Antibody recognition of a lysine-rich strand surface on a DUF2693 domain-containing protein

The target is a DUF2693 domain-containing protein, and the site studied here poses a mixed chemical problem. Its strands present greasy side chains (F52, I60, W64, I106, V108) interspersed with lysines (K50, K107), while K32 and K39 project from neighbouring helices. A binder must therefore cover nonpolar surface and also give the positive charges suitable partners. All structures and binding changes described below are computed predictions, not laboratory observations.

The binder is an antibody Fv. Residues labelled heavy or light belong to it, all others belong to the target, and each chain is numbered sequentially from its first residue.

Target sequence: MATNFKNQMRELMKQAWMLVKVYGFSMADAMKQAWQVLKLKAALKKGVVKFFYQKLNGEIRCTWGTLKEDLIPETKGTERKKNDSLITYYDNEKAAFRSFKIANLIKVG

Starting antibody: VH: QVQLQQSGAELVKPGASVKISCKASGVTISDSLMNWVKQRPGKGLEWIGQIFPGNGATNYNGKFKGKATLTADKSSSTAYMQLSSLSSEDSAVYFCARDPDVPFQNFILYWGQGTSVTVSS VL: DIQMTQTTSSLSASLGDRVTISCRASQDVYNELNWYQQKPDGTVKLLIYYASNLQSGVPSRFSGSGSGTDYSLTISNLEQEDIATYFCQQDYTNTKTFGGGTKLEIK

Structure prediction before any mutation:
Amino acid sequence: MATNFKNQMRELMKQAWMLVKVYGFSMADAMKQAWQVLKLKAALKKGVVKFFYQKLNGEIRCTWGTLKEDLIPETKGTERKKNDSLITYYDNEKAAFRSFKIANLIKVG
Amino acid sequence: QVQLQQSGAELVKPGASVKISCKASGVTISDSLMNWVKQRPGKGLEWIGQIFPGNGATNYNGKFKGKATLTADKSSSTAYMQLSSLSSEDSAVYFCARDPDVPFQNFILYWGQGTSVTVSS
Amino acid sequence: DIQMTQTTSSLSASLGDRVTISCRASQDVYNELNWYQQKPDGTVKLLIYYASNLQSGVPSRFSGSGSGTDYSLTISNLEQEDIATYFCQQDYTNTKTFGGGTKLEIK
Repeated sequence: MATNFKNQMRELMKQAWMLVKVYGFSMADAMKQAWQVLKLKAALKKGVVKFFYQKLNGEIRCTWGTLKEDLIPETKGTERKKNDSLITYYDNEKAAFRSFKIANLIKVG
Repeated sequence: QVQLQQSGAELVKPGASVKISCKASGVTISDSLMNWVKQRPGKGLEWIGQIFPGNGATNYNGKFKGKATLTADKSSSTAYMQLSSLSSEDSAVYFCARDPDVPFQNFILYWGQGTSVTVSS
Repeated sequence: DIQMTQTTSSLSASLGDRVTISCRASQDVYNELNWYQQKPDGTVKLLIYYASNLQSGVPSRFSGSGSGTDYSLTISNLEQEDIATYFCQQDYTNTKTFGGGTKLEIK
């Protein structure tokens, strides 16, 4: 998991660069955003976590979500097409999977 | 040292609008949520809504939709709340209040001094 | 919206007393419950976050407890500076809500 520290830093930089190139973040803001995204992904796998993001309509959604295997419904045998610009999570309030752009993450916790 | 300094008291007539400012120092205003809270004389606290100054996203208490409009100006480190179509029920002290900038800490921590708005006929 | 109820609107107690202020939520708020102190001059200060965590700089005579729908703030060894109104506030849902407040006076 952490040689892993080097791999984690590599993924962090890759994500930050995408935020700069695609979404026009400054490098400093992109690093902050990428770090928050990394922390949220890790927390989602461990349990239920509270976080805030901007919905497509511009409003803040505060929600409780998870990706811990014993807390989510079994998925239909496809896939979860990997998309590095999105976070997909199980929304406990809506009882459904939801996605949002990593650029729209506001706050974890 | 985080400080939230609000604009001064307002005396206004029914039907008018007022815009209250909240200037943040000691923080980067765009890094966390700014909340607004109402307190009528002899009443408790009511949460009006919040803004994320980083991107302008807002979330309003349904009771204040159409009454309050939240904005922010990152360059001046200032958040604003506009109250429209004022009536006597809008006479209150209004606070801005901010969450910490630390991940996994989500609670209102820093409070402004309050701005008194008096609506008189 | 979650309603937060503080059934006691006013308390009177003596210096050195132990005082408990209650707060009930209309549904489980999963310890997303904070306590605030408002001094007579109107200034507001966080005391307790996440039901039981003491905020930095708050005297250890303050403590929070509870879970589910029922929460309490306890002030042990009451001091003159504790004259204030105390509010609970839930942070679980998108719309944050406060209790009606409990005004504490010292005889």

In the starting model, the heavy chain covered most of the site. Heavy L33, F52 and A57 met its nonpolar side chains, heavy D31 paired with K32, and heavy F104 lay against K39, A43 and V108. The light chain reached K50, C62 and W64. This antibody was the first template, the design to which each new variant was compared.

Round 1. Two heavy-chain edits were made together: L to Y at position 33 in CDR-H1 and P to Y at position 103 in CDR-H3. Heavy L33 had rested against F52, whereas heavy P103 made only slight contact with K39 and V108. The double variant greatly underperformed the template in silico, so the template was kept. The model could not place either tyrosine with confidence, leaving no reliable new contacts to read. Both edits added a bulky, partly polar ring, which may have been hard to fit, but the round cannot say which one did the harm.

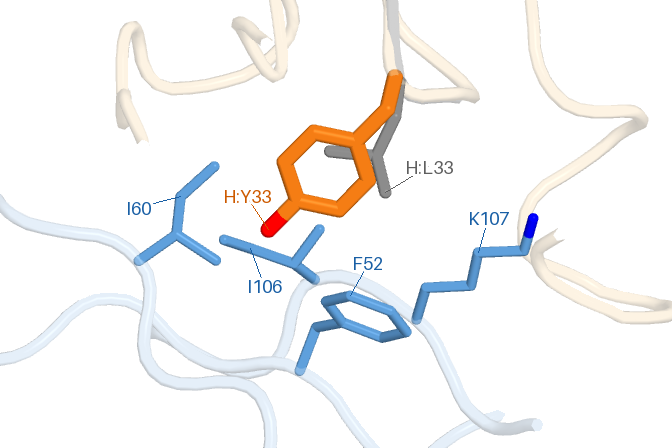
Close-up of heavy L33Y laid onto the earlier design's pose, with the old side chain in gray, the new one in orange and target residues F52, I60, I106 and K107 in blue. The close-ups each come from a single predicted structure, whose polar contacts are dashed; a bond that most other predictions lack is treated as absent in the text.

Round 2. A single edit, D to S at heavy position 31 in CDR-H1, replaced the acid that had formed a salt bridge with K32. The variant was predicted to bind worse, and the template again stayed in place. No dependable position was found for the serine. Since serine carries no charge, it could not have replaced the ionic attraction to K32, which is the likeliest reason for the loss.

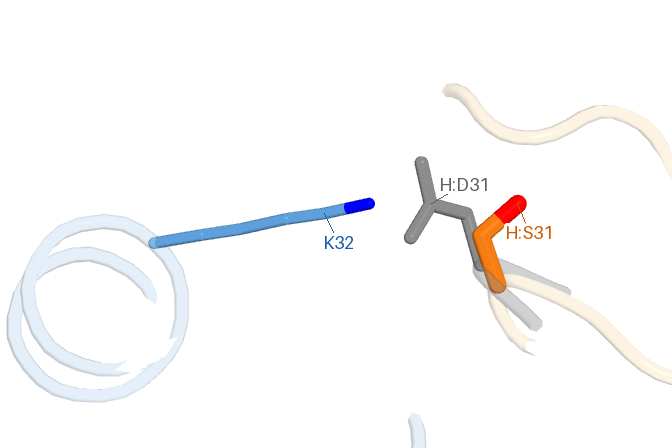
Close-up of heavy D31S near target residue K32.

Round 3. Three edits were combined: Q to K at heavy position 105, N to D at heavy position 106, both in CDR-H3, and K to Y at light position 96 in CDR-L3. Heavy Q105 had used its backbone to hydrogen-bond with K107. Heavy N106 had lain against K50, F52 and G109, and light K96 had placed a positive charge near that of K50. The result was a predicted gain, and the triple variant became the new template. Heavy K105 kept the backbone bond, heavy D106 kept its neighbours and added a salt bridge with K50, and light Y96 made only marginal contact with F52. More favorable charge around K50 probably helped, though the three edits were not separated.

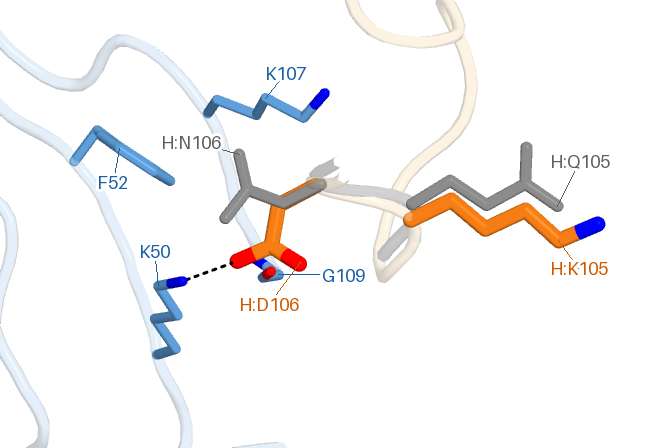
Close-up of heavy N106D and Q105K with target residues K50, F52, K107 and G109.

Round 4. The next edit was E to Q at light position 32 in CDR-L1. The glutamate had formed a salt bridge with K50 while resting against W64. In silico, the glutamine variant outperformed the template by a wide margin and replaced it. Light Q32 stayed against W64 but lost the salt bridge, and heavy L33 gained contact with K107. Losing an ionic pair would not normally suggest so large a gain. Heavy D106 still offered K50 a negative partner, so the second acid may have been dispensable, but the contacts do not fully explain the result.

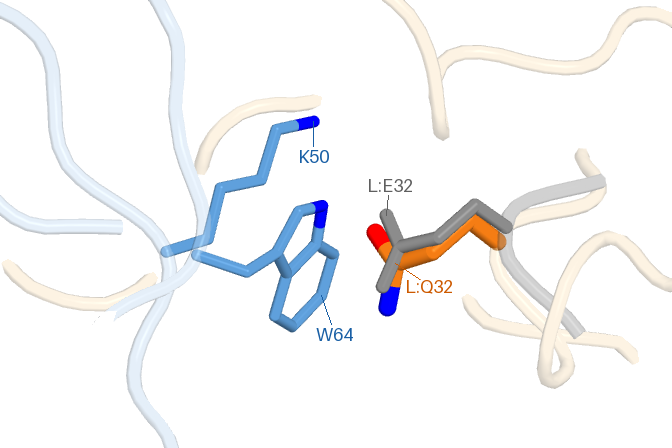
Close-up of light E32Q with target residues K50 and W64.

Round 5. The same light position was edited again, Q to M at position 32, exchanging a polar side chain that lay against W64 for a nonpolar one of similar length. This variant was predicted to bind far worse, and the glutamine was retained. The methionine touched both K50 and W64, and heavy D99 formed a salt bridge with K107. Against that, heavy L33 lost its contact with K107 and heavy F104 its contact with K39. The tally is mixed and does not account for the size of the loss; the missing polarity beside K50 is one possible cause.

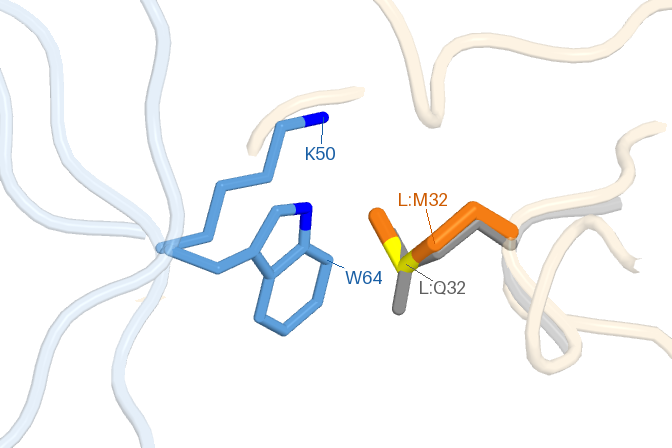
Close-up of light Q32M with target residues K50 and W64.

Round 6. At heavy position 52 in CDR-H2, the edit was F to V. The phenylalanine had covered I106. A large predicted loss followed, and the template did not change. The valine still touched I106 and also reached I60, while heavy D99, V102 and D106 all gained contacts with K107. On contacts alone the variant looks no poorer, so the explanation must be tentative: valine is smaller and lacks an aromatic ring, and may cover this greasy patch less fully.

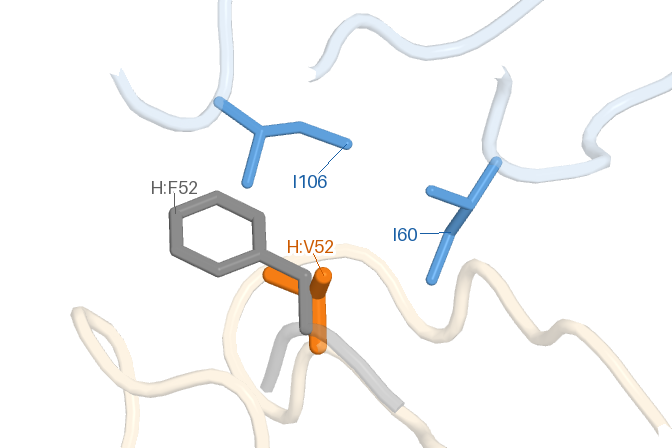
Close-up of heavy F52V with target residues I60 and I106.

Round 7. Two heavy-chain edits were paired, D to E at position 31 and F to I at position 104. Heavy D31 held its salt bridge with K32. Heavy F104, in CDR-H3, lay against K39, A43 and V108 and shared a backbone-to-backbone hydrogen bond with V108. The pair fell far short of the template in silico and was not carried forward. Neither new residue was placed reliably. Glutamate keeps the negative charge, so the loss of the aromatic ring at position 104 is the more natural suspect, although the longer acid cannot be cleared.

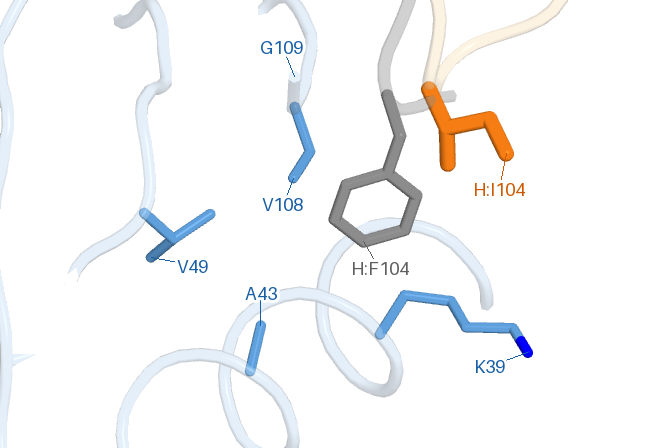
Close-up of heavy F104I with target residues K39, A43, V49, V108 and G109.

Round 8. Heavy position 104 was edited again, this time F to W, together with D to R at heavy position 99. Heavy D99 had lain against K107, and heavy F104 had the contacts just described. The model predicted much weaker binding, and the template stood. It gave no trustworthy placement for either side chain. An arginine would bring positive charge towards K107, and tryptophan is bulkier than phenylalanine; either could have contributed.

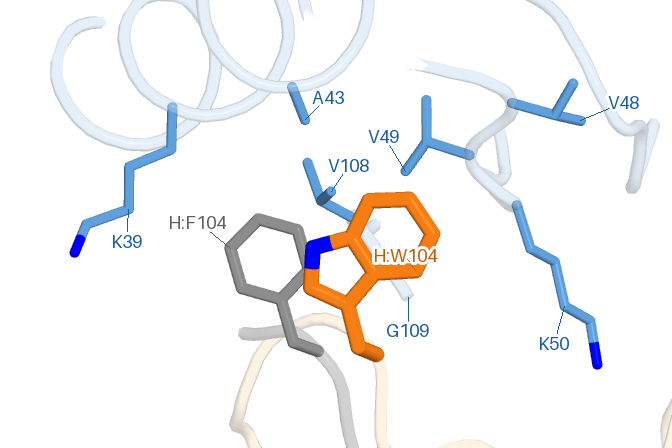
Close-up of heavy F104W laid onto the earlier design's pose, with target residues K39, A43, V48, V49, K50, V108 and G109.

Round 9. Three polar residues were made nonpolar: Q to W at heavy position 50, Q to L at light position 32 and N to I at light position 94. Heavy Q50 had rested against I60 and light Q32 against W64. Light N94 had contacted C62 and used its side chain to hydrogen-bond with that residue's backbone. Predicted binding dropped sharply, so none of the three was kept. Their new positions were uncertain. Isoleucine's side chain cannot form the hydrogen bond that asparagine made, a plausible part of the loss, but the edits were not tested apart.

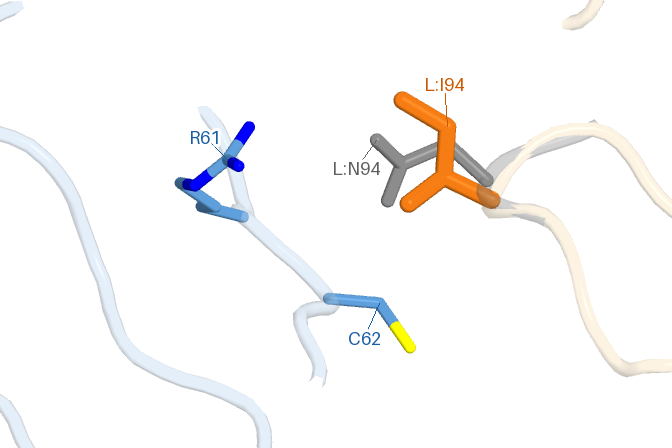
Close-up of light N94I laid onto the earlier design's pose, with target residues R61 and C62.

Round 10. This round joined N to Y at heavy position 55, A to F at heavy position 57 and Y to K at light position 92. Heavy N55 had contacted Q54 and hydrogen-bonded with it, and heavy A57 had sat against Q54 and I60. Light Y92 had lain against W64 and hydrogen-bonded to it through its backbone. The combination was predicted to bind far worse than the template, which remained. None of the replacements had a reliable pose. Two large rings entering a closely contacted part of CDR-H2 may have caused crowding, but the round does not isolate them from the lysine.

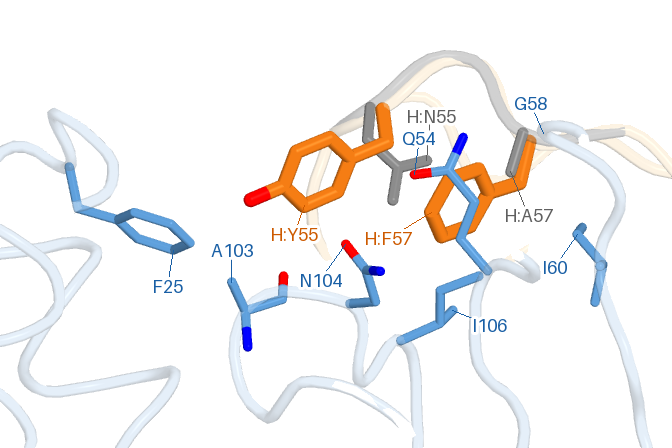
Close-up of heavy A57F and N55Y laid onto the earlier design's pose, with target residues F25, Q54, G58, I60, A103, N104 and I106.

Round 11. Y to K at light position 92 was paired with D to E at heavy position 99. As before, light Y92 touched W64 by side chain and backbone, and heavy D99 lay against K107. This pair outperformed the template in silico and became the new one. Light K92 kept the backbone bond to W64 and formed a salt bridge with E93. Light Q32 gained a hydrogen bond to K50, heavy E99 made only faint contact with F52 and K107, and heavy F104 lost its contact with K39. The opposite charges of light K92 and E93 offer a likely reason, though the contribution of heavy D99E remains unknown.

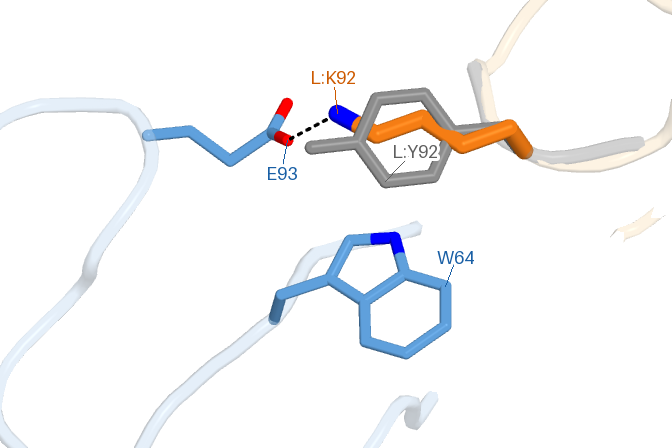
Close-up of light Y92K with target residues W64 and E93.

Round 12. Two light-chain edits followed in CDR-L3, K to E at position 92 and N to T at position 94. The lysine had its salt bridge with E93 and its backbone bond to W64; light N94 still held C62 through its side chain. The outcome was a severe predicted loss, and the template was unchanged. Neither replacement could be positioned with confidence. Glutamate would set like charge near E93, which may explain part of the drop, but the threonine could also have contributed.

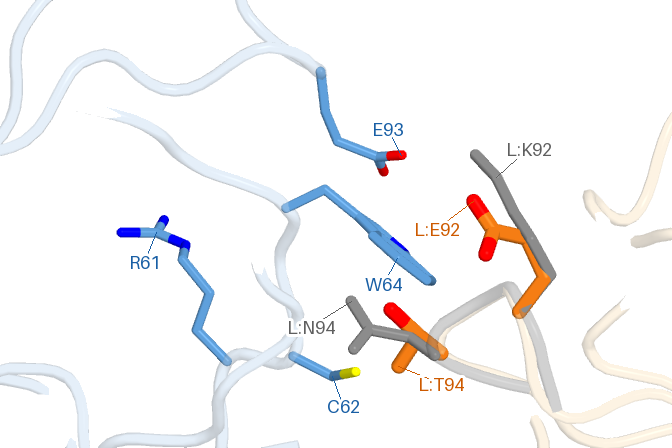
Close-up of light K92E and N94T laid onto the earlier design's pose, with target residues R61, C62, W64 and E93.

Round 13. A lone edit, A to L at heavy position 57 in CDR-H2, enlarged the small side chain resting against Q54 and I60. Predicted binding became far worse, and the alanine stayed. The leucine had no dependable pose. Because nothing else changed, the loss belongs to this edit, and the added bulk is its likeliest cause.

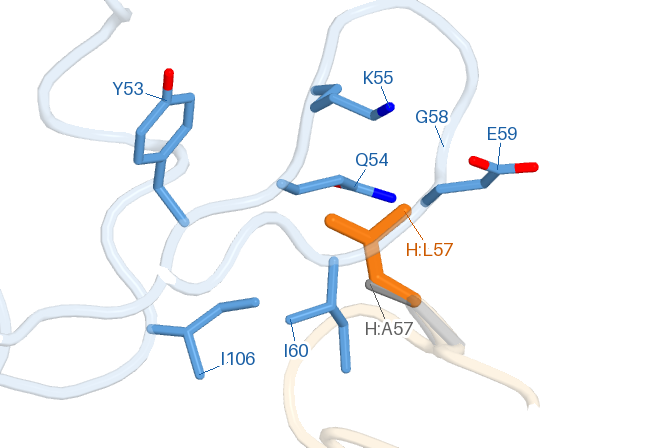
Close-up of heavy A57L laid onto the earlier design's pose, with target residues Y53, Q54, K55, G58, E59, I60 and I106.

Round 14. Three edits were combined: L to F at heavy position 33, F to L at heavy position 104 and Y to R at light position 96. Heavy L33 had covered F52, I106 and K107. Heavy F104 had touched A43 and V108, with its backbone bonded to V108, and light Y96 had only grazed F52. The variant trailed the template by a large margin in silico and was set aside. Heavy F33 met F52, I60 and I106, while heavy L104 kept the backbone bond and V108 but lost A43. Light R96 had no lasting contact, light K92 gained contact with W64, and light D91 lost a salt bridge with K50. Reduced coverage by the smaller, non-aromatic heavy L104 may have mattered, but the effects cannot be divided.

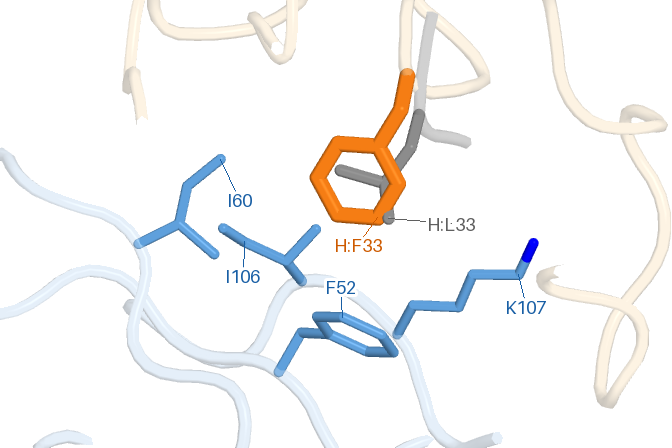
Close-up of heavy L33F with target residues F52, I60, I106 and K107.

Round 15. The edits were F to R at heavy position 52, D to E at heavy position 106 and Y to L at light position 96. Heavy F52 had covered I106; heavy D106 had touched K50 and G109 and formed a salt bridge with K50; light Y96 had made slight contact with F52. Here too the model predicted far weaker binding, and the template survived. No new side chain was placed convincingly. A charged arginine is poorly matched to nonpolar I106, a reasonable partial explanation for a result that three edits share.

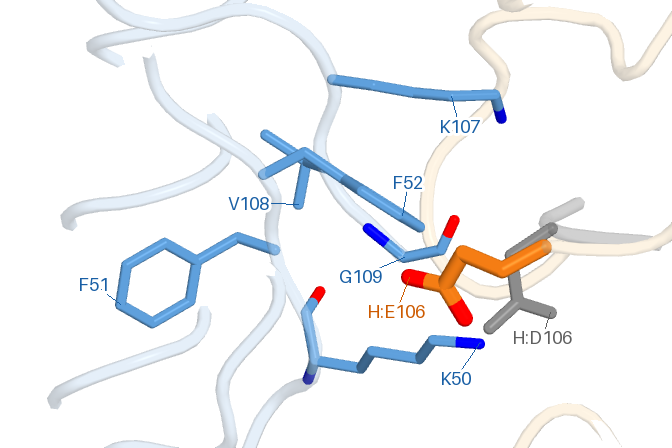
Close-up of heavy D106E laid onto the earlier design's pose, with target residues K50, F51, F52, K107, V108 and G109.

The overall best design was therefore the template set in round 11, predicted to bind far better than the starting antibody. It carries heavy D99E, Q105K and N106D with light E32Q, Y92K and K96Y.

Final antibody: VH: QVQLQQSGAELVKPGASVKISCKASGVTISDSLMNWVKQRPGKGLEWIGQIFPGNGATNYNGKFKGKATLTADKSSSTAYMQLSSLSSEDSAVYFCAREPDVPFKDFILYWGQGTSVTVSS VL: DIQMTQTTSSLSASLGDRVTISCRASQDVYNQLNWYQQKPDGTVKLLIYYASNLQSGVPSRFSGSGSGTDYSLTISNLEQEDIATYFCQQDKTNTYTFGGGTKLEIK

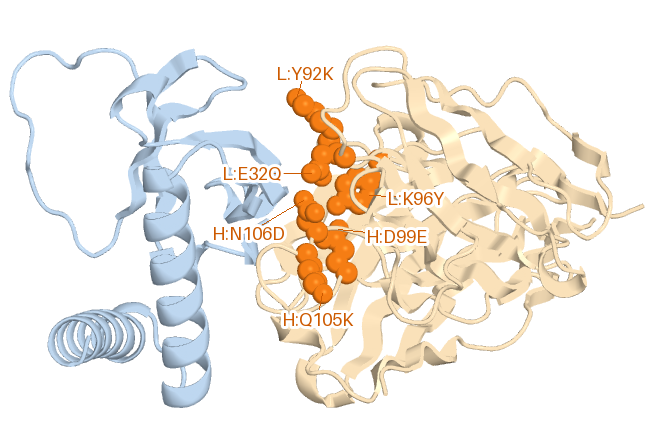
The whole final complex, with the target in pale blue, the binder in pale orange and the side chains that differ from the start as orange spheres.

What this target wants from a binder, as far as the predictions show, is a close-fitting nonpolar centre with well-matched charges around it. At the centre, they favor phenylalanine at heavy position 52, where valine alone was costly, and a small alanine at heavy position 57, where leucine alone was costly. Leucine at heavy position 33 and phenylalanine at heavy position 104 also appear to suit the site, but their replacements were tested only in combination.

Around that centre, the predictions favor an acid at heavy position 31 facing K32, since serine there lost ground. Aspartate at heavy position 106 facing K50 and lysine at light position 92 facing E93 both arrived in improved combinations, so their separate worth is unproven. At light position 32, neutral, polar glutamine was preferred to both glutamate and methionine, a warning that adding charge or grease is not always an improvement. Asparagine at light position 94, bonded to the backbone of C62, is best kept, though its replacements were never tested alone.

The main things to avoid are extra bulk at heavy position 57 and the loss of the acid at heavy position 31. With less certainty, the predictions also advise against placing like charges beside K50, K107 or E93. Heavy K105 shows the limit of that rule: it sits near K107, but its contact is made through the backbone, and it was accepted as part of an improved combination.